Nanobody swaps against a GmrSD domain

The target is a Gammaproteobacteria protein containing a GmrSD restriction endonuclease N-terminal domain, and the sequence may represent just one domain of it. The site combines helical and strand surfaces, with nonpolar side chains, exposed backbone and a few charges.

Target sequence: MSGEYEKAISIGKAIQNIVSRRYLLPSIQRKFTWSTSQIEVLFDSIMRGYPINTFMFWEVTDAEVKSNFRFYQFLEKYCERFGENNPDFDTKGHGNFQAVIDGQQRLTSLYIGLKGTYAYRLPRKWWPKTQDDSILPPRRLYLNIAAPLDEEHNEEMMSYEFGGFNFEAQHCGLTR

The binder is a 112-residue nanobody, numbered sequentially rather than by an antibody scheme.

Starting design: EVQLVESGGGLVQAGGSLRLSCVASGIPVERLVLAWYRQPPGNERDWVATILRDRIKYADSVKGRFTVSRDNAKNTLYLQMNSLEPEDTATYYCWDLLDGIWGQGTLVTVSS

The predicted pose of the binder on its target:
Amino acid sequence: MSGEYEKAISIGKAIQNIVSRRYLLPSIQRKFTWSTSQIEVLFDSIMRGYPINTFMFWEVTDAEVKSNFRFYQFLEKYCERFGENNPDFDTKGHGNFQAVIDGQQRLTSLYIGLKGTYAYRLPRKWWPKTQDDSILPPRRLYLNIAAPLDEEHNEEMMSYEFGGFNFEAQHCGLTR
Amino acid sequence: EVQLVESGGGLVQAGGSLRLSCVASGIPVERLVLAWYRQPPGNERDWVATILRDRIKYADSVKGRFTVSRDNAKNTLYLQMNSLEPEDTATYYCWDLLDGIWGQGTLVTVSS
Repeated sequence: MSGEYEKAISIGKAIQNIVSRRYLLPSIQRKFTWSTSQIEVLFDSIMRGYPINTFMFWEVTDAEVKSNFRFYQFLEKYCERFGENNPDFDTKGHGNFQAVIDGQQRLTSLYIGLKGTYAYRLPRKWWPKTQDDSILPPRRLYLNIAAPLDEEHNEEMMSYEFGGFNFEAQHCGLTR
Repeated sequence: EVQLVESGGGLVQAGGSLRLSCVASGIPVERLVLAWYRQPPGNERDWVATILRDRIKYADSVKGRFTVSRDNAKNTLYLQMNSLEPEDTATYYCWDLLDGIWGQGTLVTVSS
């Protein structure tokens, strides 16, 4: 009951605000740095009822602020090396929005996990000159229905009998 | 705003079956990460099953006996419970990851 009064910021509402550009990132924020394992642990923690901490926002209403500062969209499709930069957002003509000043890694992780993809280089492959899905296949977050996480990721915080999320390559959705 | 309403609970004999429903409103059920939990009398809530996209994961204690399904036209998540045992007696809750919202629960009592 009481936890639902915390600014009414549910995960679903936050994702909706990201999609509608009511949430943006100030350009001075650091790049997204979380691994798939960190994102997977975040979702498992949510399923166990652990708090995901608070976020801090800056309400941007002033036309001069909108024109004098750069703002980014949230990163939806992360790709190691080739897709680590947030897209620019043109605030010209855009209404008021909130810029995330704390919690951007977690919020981006939620967005990627629920809506986006994560790509990283397969082992024993050379780096390509440009993004190449055969070497960096996009992955989406799924429930791990085959087995528990491997032993090297089975820490007390990651050891669980339920949930279990895993980023899995979209199997050649391009071909079949 | 998302809301979840469970129904279908009742009294059933051991070995029997029940189907629980969780009706979602406010957002399409296929866009939610939904879970079933249960709370036995005098105990904490236990995870039962989760559905994300087209995959469903079950707790070991219910595998093979419980089946989750989704009816997008009715915006409803189902929990089909077969081969019920007295240990399955609990209040069953539907939970949505996106909003962190629980339903009010539906009581299942399994008699021997």

All structures and binding outcomes here are computed, not measured. Initially, the binder's CDR2 loop lies along target L141 to I145, while CDR3 meets target I11, G12, I46 and M47. Each variant is compared with its parent, the best design so far.

The first variant combines R31→K and K57→L. Binder R31, in CDR1, sits near the like-charged target K115, and K57, in CDR2, hydrogen-bonds to the backbone of target N144 and G163. How would these swaps change engagement with the target? They are predicted to weaken it greatly, and the parent stays. No reliable pose emerges. Leucine cannot make lysine's side-chain hydrogen bonds, but that alone does not establish the cause.

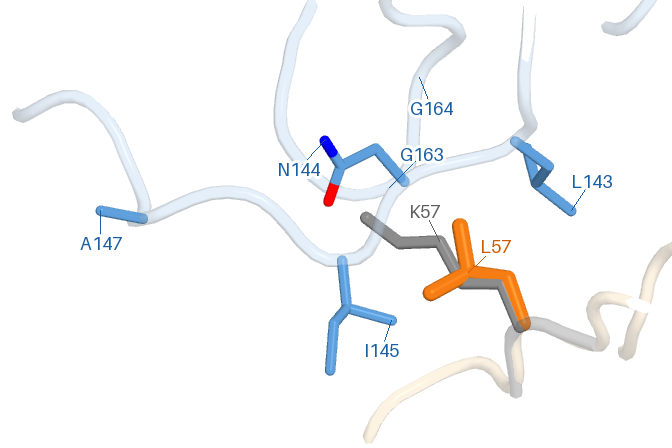
K57→L near target L143, N144 and G163, with the old side chain grey, the new one orange and the target blue. Dashes in these pictures mark polar contacts in a single prediction; the text counts only contacts that most of the models share.

Binder L52 rests against target Y142, L143 and F165, while R53 hydrogen-bonds to the backbone of target G113 and L141. Do L52→D and R53→N together favour binding or disfavour it? They strongly disfavour it in the prediction and are dropped. The binder has no dependable placement. Aspartate would bring charge into a greasy patch, and asparagine may be too short to reach arginine's partners.

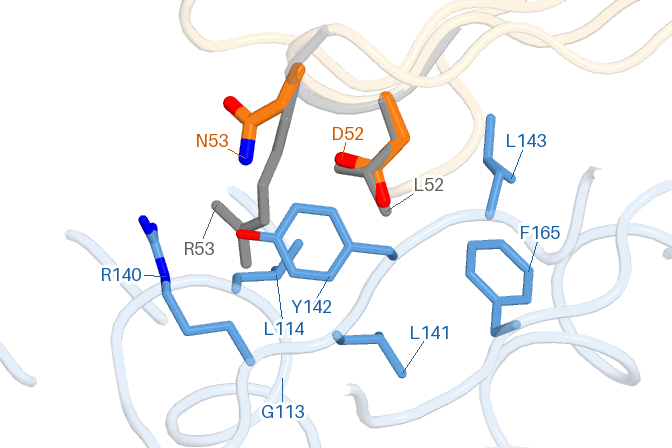
L52→D and R53→N, overlaid on the parent's pose, near target G113, L141, L143 and F165.

Binder L52 and K57 still meet the target's nonpolar patch and backbone, respectively. Is the design a worse binder after L52→F and K57→L than its parent? No, it is predicted to bind better and becomes the new parent. F52 keeps leucine's contacts and adds target L114 and L141. L57 trades hydrogen bonds for contact with target L143, I145 and G164, while binder L97 loses target F43. Broader nonpolar burial probably helps. K57→L also appeared in the first variant, so its companion swap evidently matters.

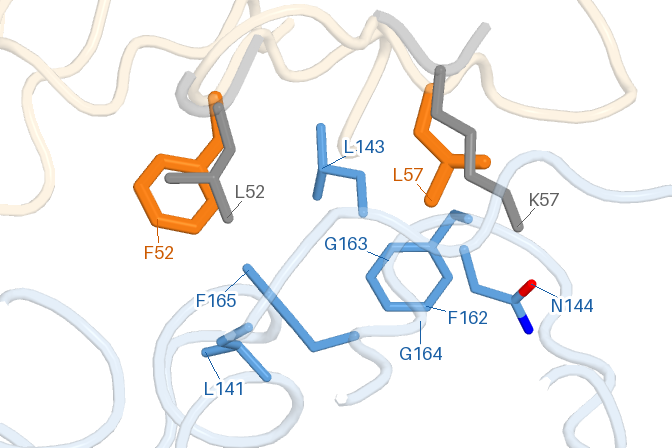
L52→F and K57→L among target L141, L143, G164 and F165.

In CDR3, binder W95 lies against target M47. What would W95→K do to engagement? It is expected to weaken it sharply, so tryptophan stays. K95 finds no lasting partner and the pose shifts. Binder Y37 loses its hydrogen bond to the M47 backbone, and binder R55 and L97 lose touch with target I145 and I11, respectively. The broad indole ring probably steadies the binder against methionine in a way that flexible, charged lysine cannot.

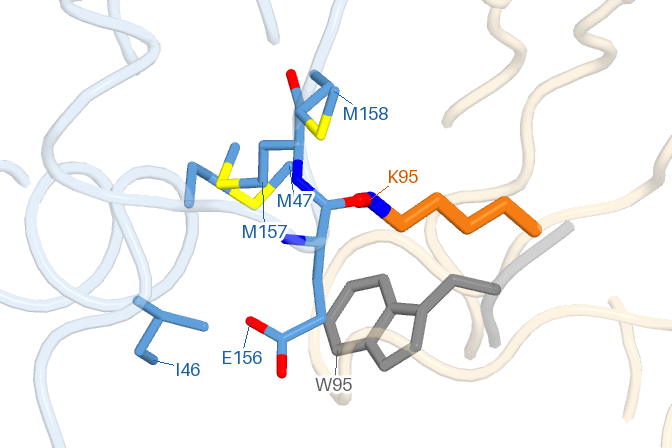
W95→K near target I46 and M47.

Binder R53 now hydrogen-bonds to the backbone of target G113, L114 and L141, and touches Y142 near the positive R140. Does R53→K help or hinder binding? It hinders predicted binding and is not kept. Lysine retains the L141 bond, the Y142 contact and the unfavourable neighbouring charge, but loses the G113 and L114 bonds. Arginine's branched guanidinium group can reach several backbone oxygens at once, so its shape seems to matter beyond its charge.

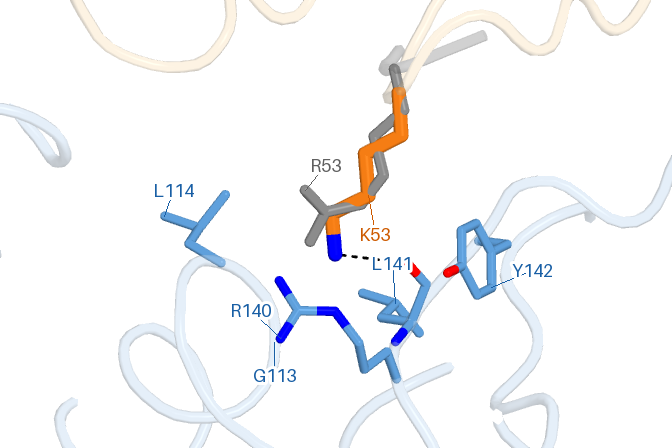
R53→K beside target G113, L114, R140, L141 and Y142.

Binder D99, in CDR3, only grazes target S10 and G12. Does D99→L leave a poorer binder than the parent? No, modelled binding is about the same, and the parent stays. Leucine merely brushes S10. This position probably lies too far out on the rim for either side chain to contribute much.

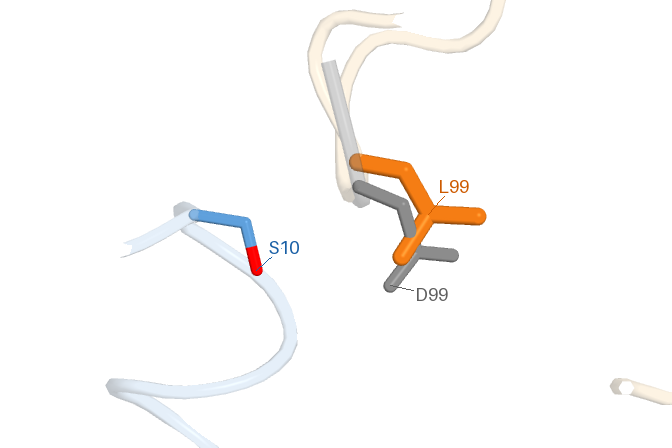
D99→L next to target S10.

In CDR2, binder I51 makes glancing contact with target L143, and L57 sits against target L143, I145 and G164. How would I51→P with L57→F alter engagement? Computed engagement falls steeply, and neither swap is kept. No trustworthy pose is found. Proline restricts the backbone and removes its hydrogen-bond donor, which could distort CDR2, while phenylalanine may crowd leucine's space.

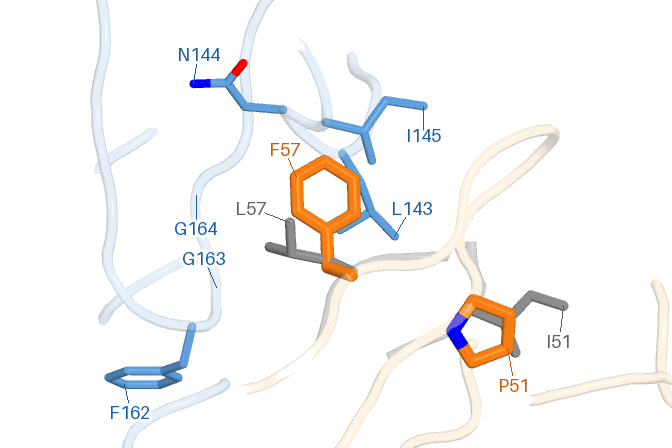
I51→P and L57→F, overlaid on the parent's pose, near target L143, I145 and G164.

Binder R55, in CDR2, forms a salt bridge with target E168, hydrogen-bonds to the L143 backbone and lies along Y142, L143 and I145. Binder L57 shares the last two partners. Do R55→L and L57→K favour binding or disfavour it? They are predicted to disfavour it heavily and are discarded. The complex cannot be placed with confidence. Since the starting design accommodates K57, suspicion falls on L55, whose side chain can make neither polar link, though the swaps are not tested separately.

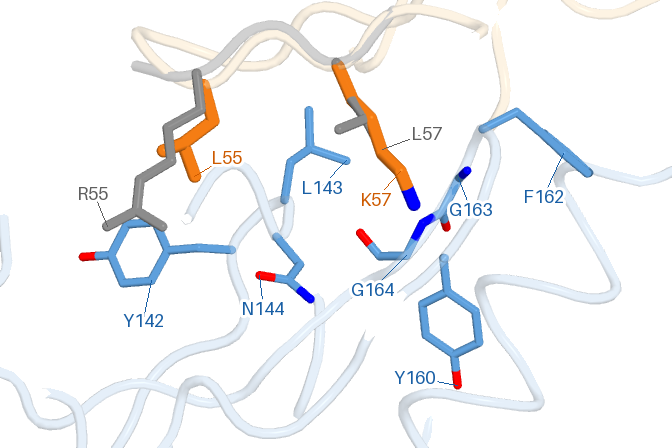
R55→L and L57→K, overlaid on the parent's pose, near target Y142, L143 and G164.

Binder F52 contacts target L114, L141, Y142, L143 and F165, with binder L57 nearby against target L143, I145 and G164. Is the design a worse binder after F52→I and L57→W? Yes, it is predicted to bind far worse, and the parent stands. Its pose is unresolved. Both positions remain nonpolar, so shape is a plausible cause: isoleucine may underfill one space, or tryptophan overfill the other.

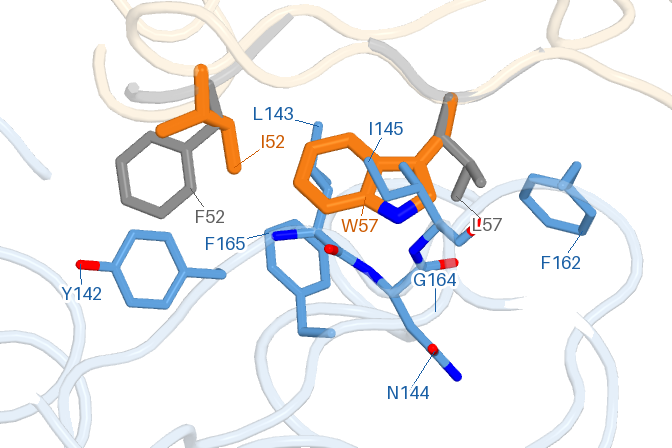
F52→I and L57→W, overlaid on the parent's pose, near target L143, I145 and F165.

Binder F52 covers the patch around target L143, and R53 bonds to the backbone of target G113, L114 and L141. How would F52→L with R53→G change engagement? The prediction is a large weakening, so both are set aside. No convincing arrangement appears. Leucine at 52 is workable in the starting design, which points tentatively to glycine, as it removes the side chain's bonds and loosens the loop.

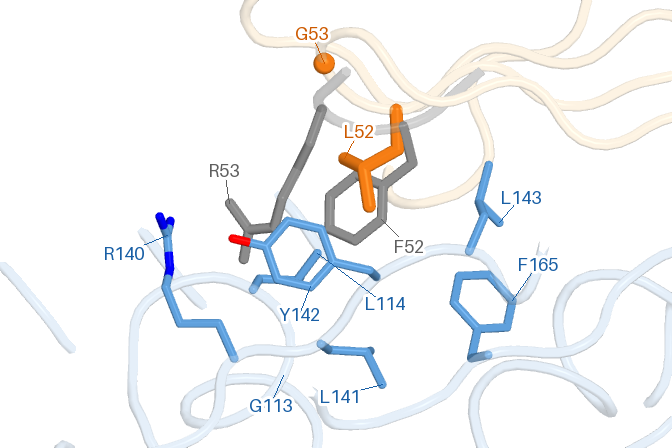
F52→L and R53→G, overlaid on the parent's pose, near target G113, L114, L141 and F165.

Binder L98, in CDR3, pairs its backbone with that of target I11 and G12 and touches G12 and L114. Binder R53 also reaches L114, through its backbone bonds. Are R53→I and L98→Y good or bad for binding? They are very bad for computed binding and go no further. The pose is uncertain. Isoleucine cannot replace arginine's hydrogen bonds, and tyrosine's bulk might disturb the backbone pairing.

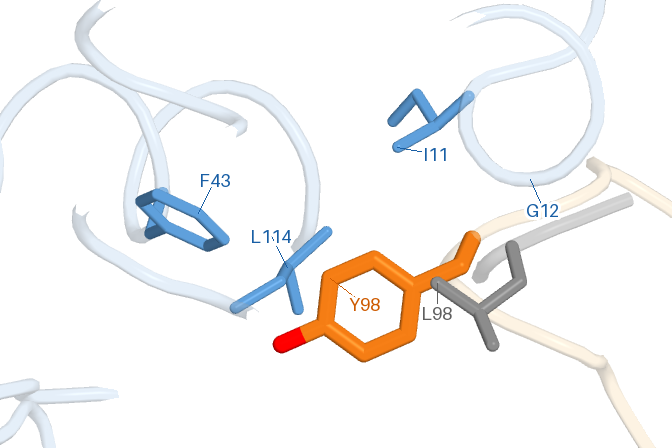
L98→Y, overlaid on the parent's pose, near target I11, G12, F43 and L114.

Binder R55 links to target E168 and L143, while L98 nestles against target G12 and L114. Do R55→K and L98→Q make a worse binder than the parent? Yes, a much worse one by prediction, and the parent is retained. No pose is well supported. Lysine keeps the charge but may not serve both partners, and glutamine puts a polar group against L114. Either could be responsible.

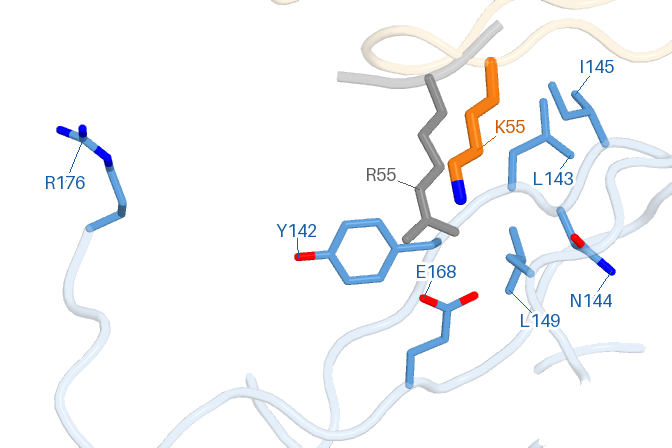
R55→K near target Y142, L143, I145 and E168.

Binder R53 makes its backbone bonds close to the positive target R140, and L57 touches target L143, I145 and G164. How would R53→E with L57→H affect engagement? It is expected to weaken drastically, and both swaps are dropped. The binder finds no credible placement. Glutamate might suit R140, but it cannot donate hydrogen bonds to backbone oxygens. Histidine also makes a nonpolar contact more polar.

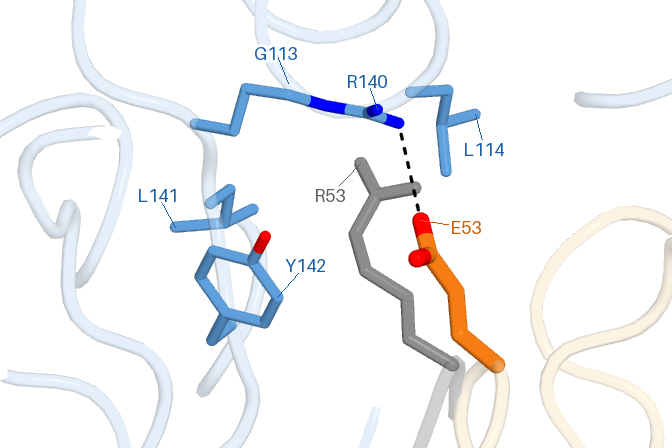
R53→E beside target G113, L114, R140 and L141.

In the current parent, binder R31 has no persistent contact with the target. Does R31→K alone favour binding or disfavour it? It favours predicted binding, and this variant becomes the parent. K31 has no lasting partner either, so the contacts do not explain the gain. The first variant also combines K31 with L57, but has leucine at 52, which suggests that F52 matters in this setting.

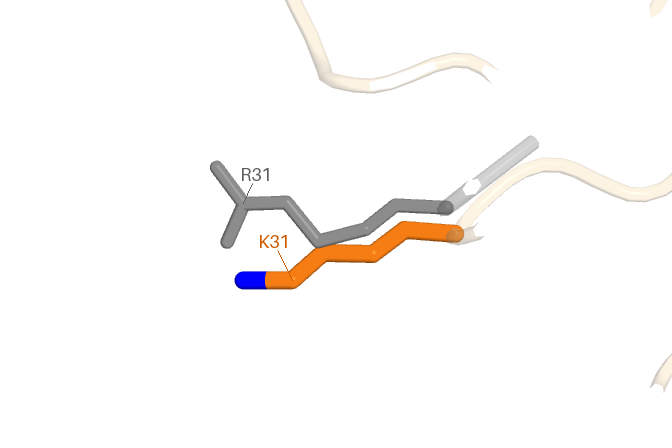
R31→K, with no target residue close enough to be drawn.

Binder F52 now touches target L114, L141, L143 and F165, while R53 keeps its backbone bonds and lies against target R140 and Y142. Is the design a worse binder after F52→V and R53→G? Yes, modelled binding is far poorer, and the parent stays. No firm pose results. Shrinking both neighbours probably removes nonpolar coverage and hydrogen bonding together.

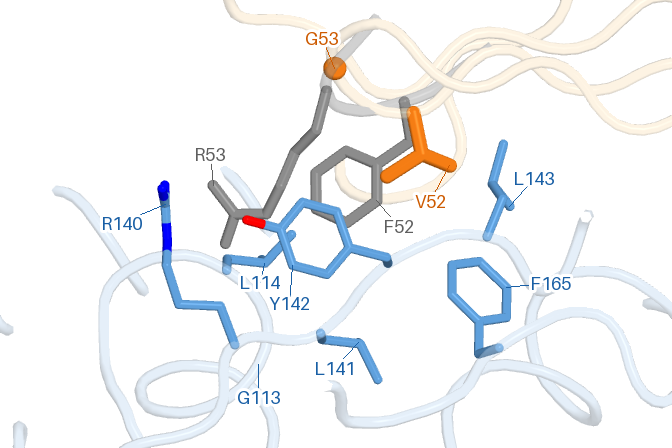
F52→V and R53→G, overlaid on the parent's pose, near target L114, L141, L143 and F165.

Binder T50, in CDR2, touches target M47 and L143, and L97, in CDR3, touches target I46 and M47. How would T50→W with L97→V change engagement? They are predicted to strengthen it, and both are kept. W50 spans target D44, M47, R48, L143 and F165, while V97 retains leucine's partners. The pose shifts: binder V33 reaches target M47, binder F52 reaches target F43, and binder Y37 adds a hydrogen bond to the target's R48 backbone. Binder L98 loses side-chain contact with target G12. Tryptophan plausibly fills space between helix and strands, with valine perhaps allowing the adjustment, but neither swap is tested alone.

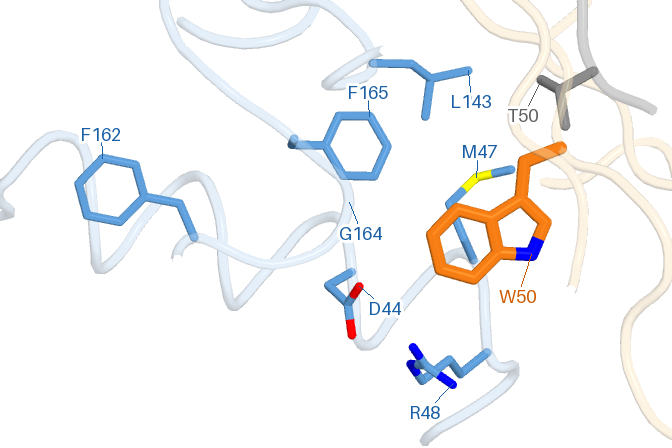
T50→W among target D44, M47, R48, L143 and F165.

That variant is the best overall, carrying R31→K, T50→W, L52→F, K57→L and L97→V. It has a confidently modelled interface and is predicted to bind far better than the starting design.

Final design: EVQLVESGGGLVQAGGSLRLSCVASGIPVEKLVLAWYRQPPGNERDWVAWIFRDRILYADSVKGRFTVSRDNAKNTLYLQMNSLEPEDTATYYCWDVLDGIWGQGTLVTVSS

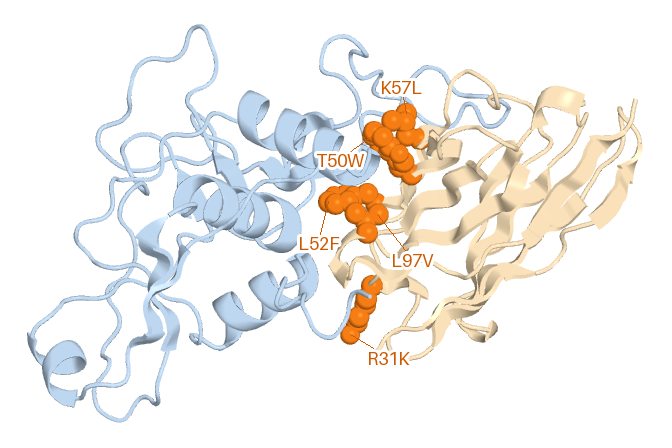
The final complex, with the target pale blue, the binder pale orange and side chains that differ from the start as orange spheres.

For this target, the predictions favour well-fitted nonpolar side chains over its M47, L114, L143 and F165. In the binder, that means aromatics at 50, 52 and 95, and aliphatic residues at 57, 97 and 98, although only W95 is supported by a lone swap. Position 99 appears tolerant, and lysine is preferred to arginine at 31 for no visible reason.

The predictions also favour hydrogen bonds to the target's exposed backbone, from binder Y37, R53, R55 and the main chain of L98, with R55 additionally pairing with target E168. Even lysine falls short at 53, and it is a poor substitute for W95. On the weaker evidence of paired swaps, the changes to avoid are small or charged residues at 52, proline at 51, rings at 57, and replacement of R55 or L98.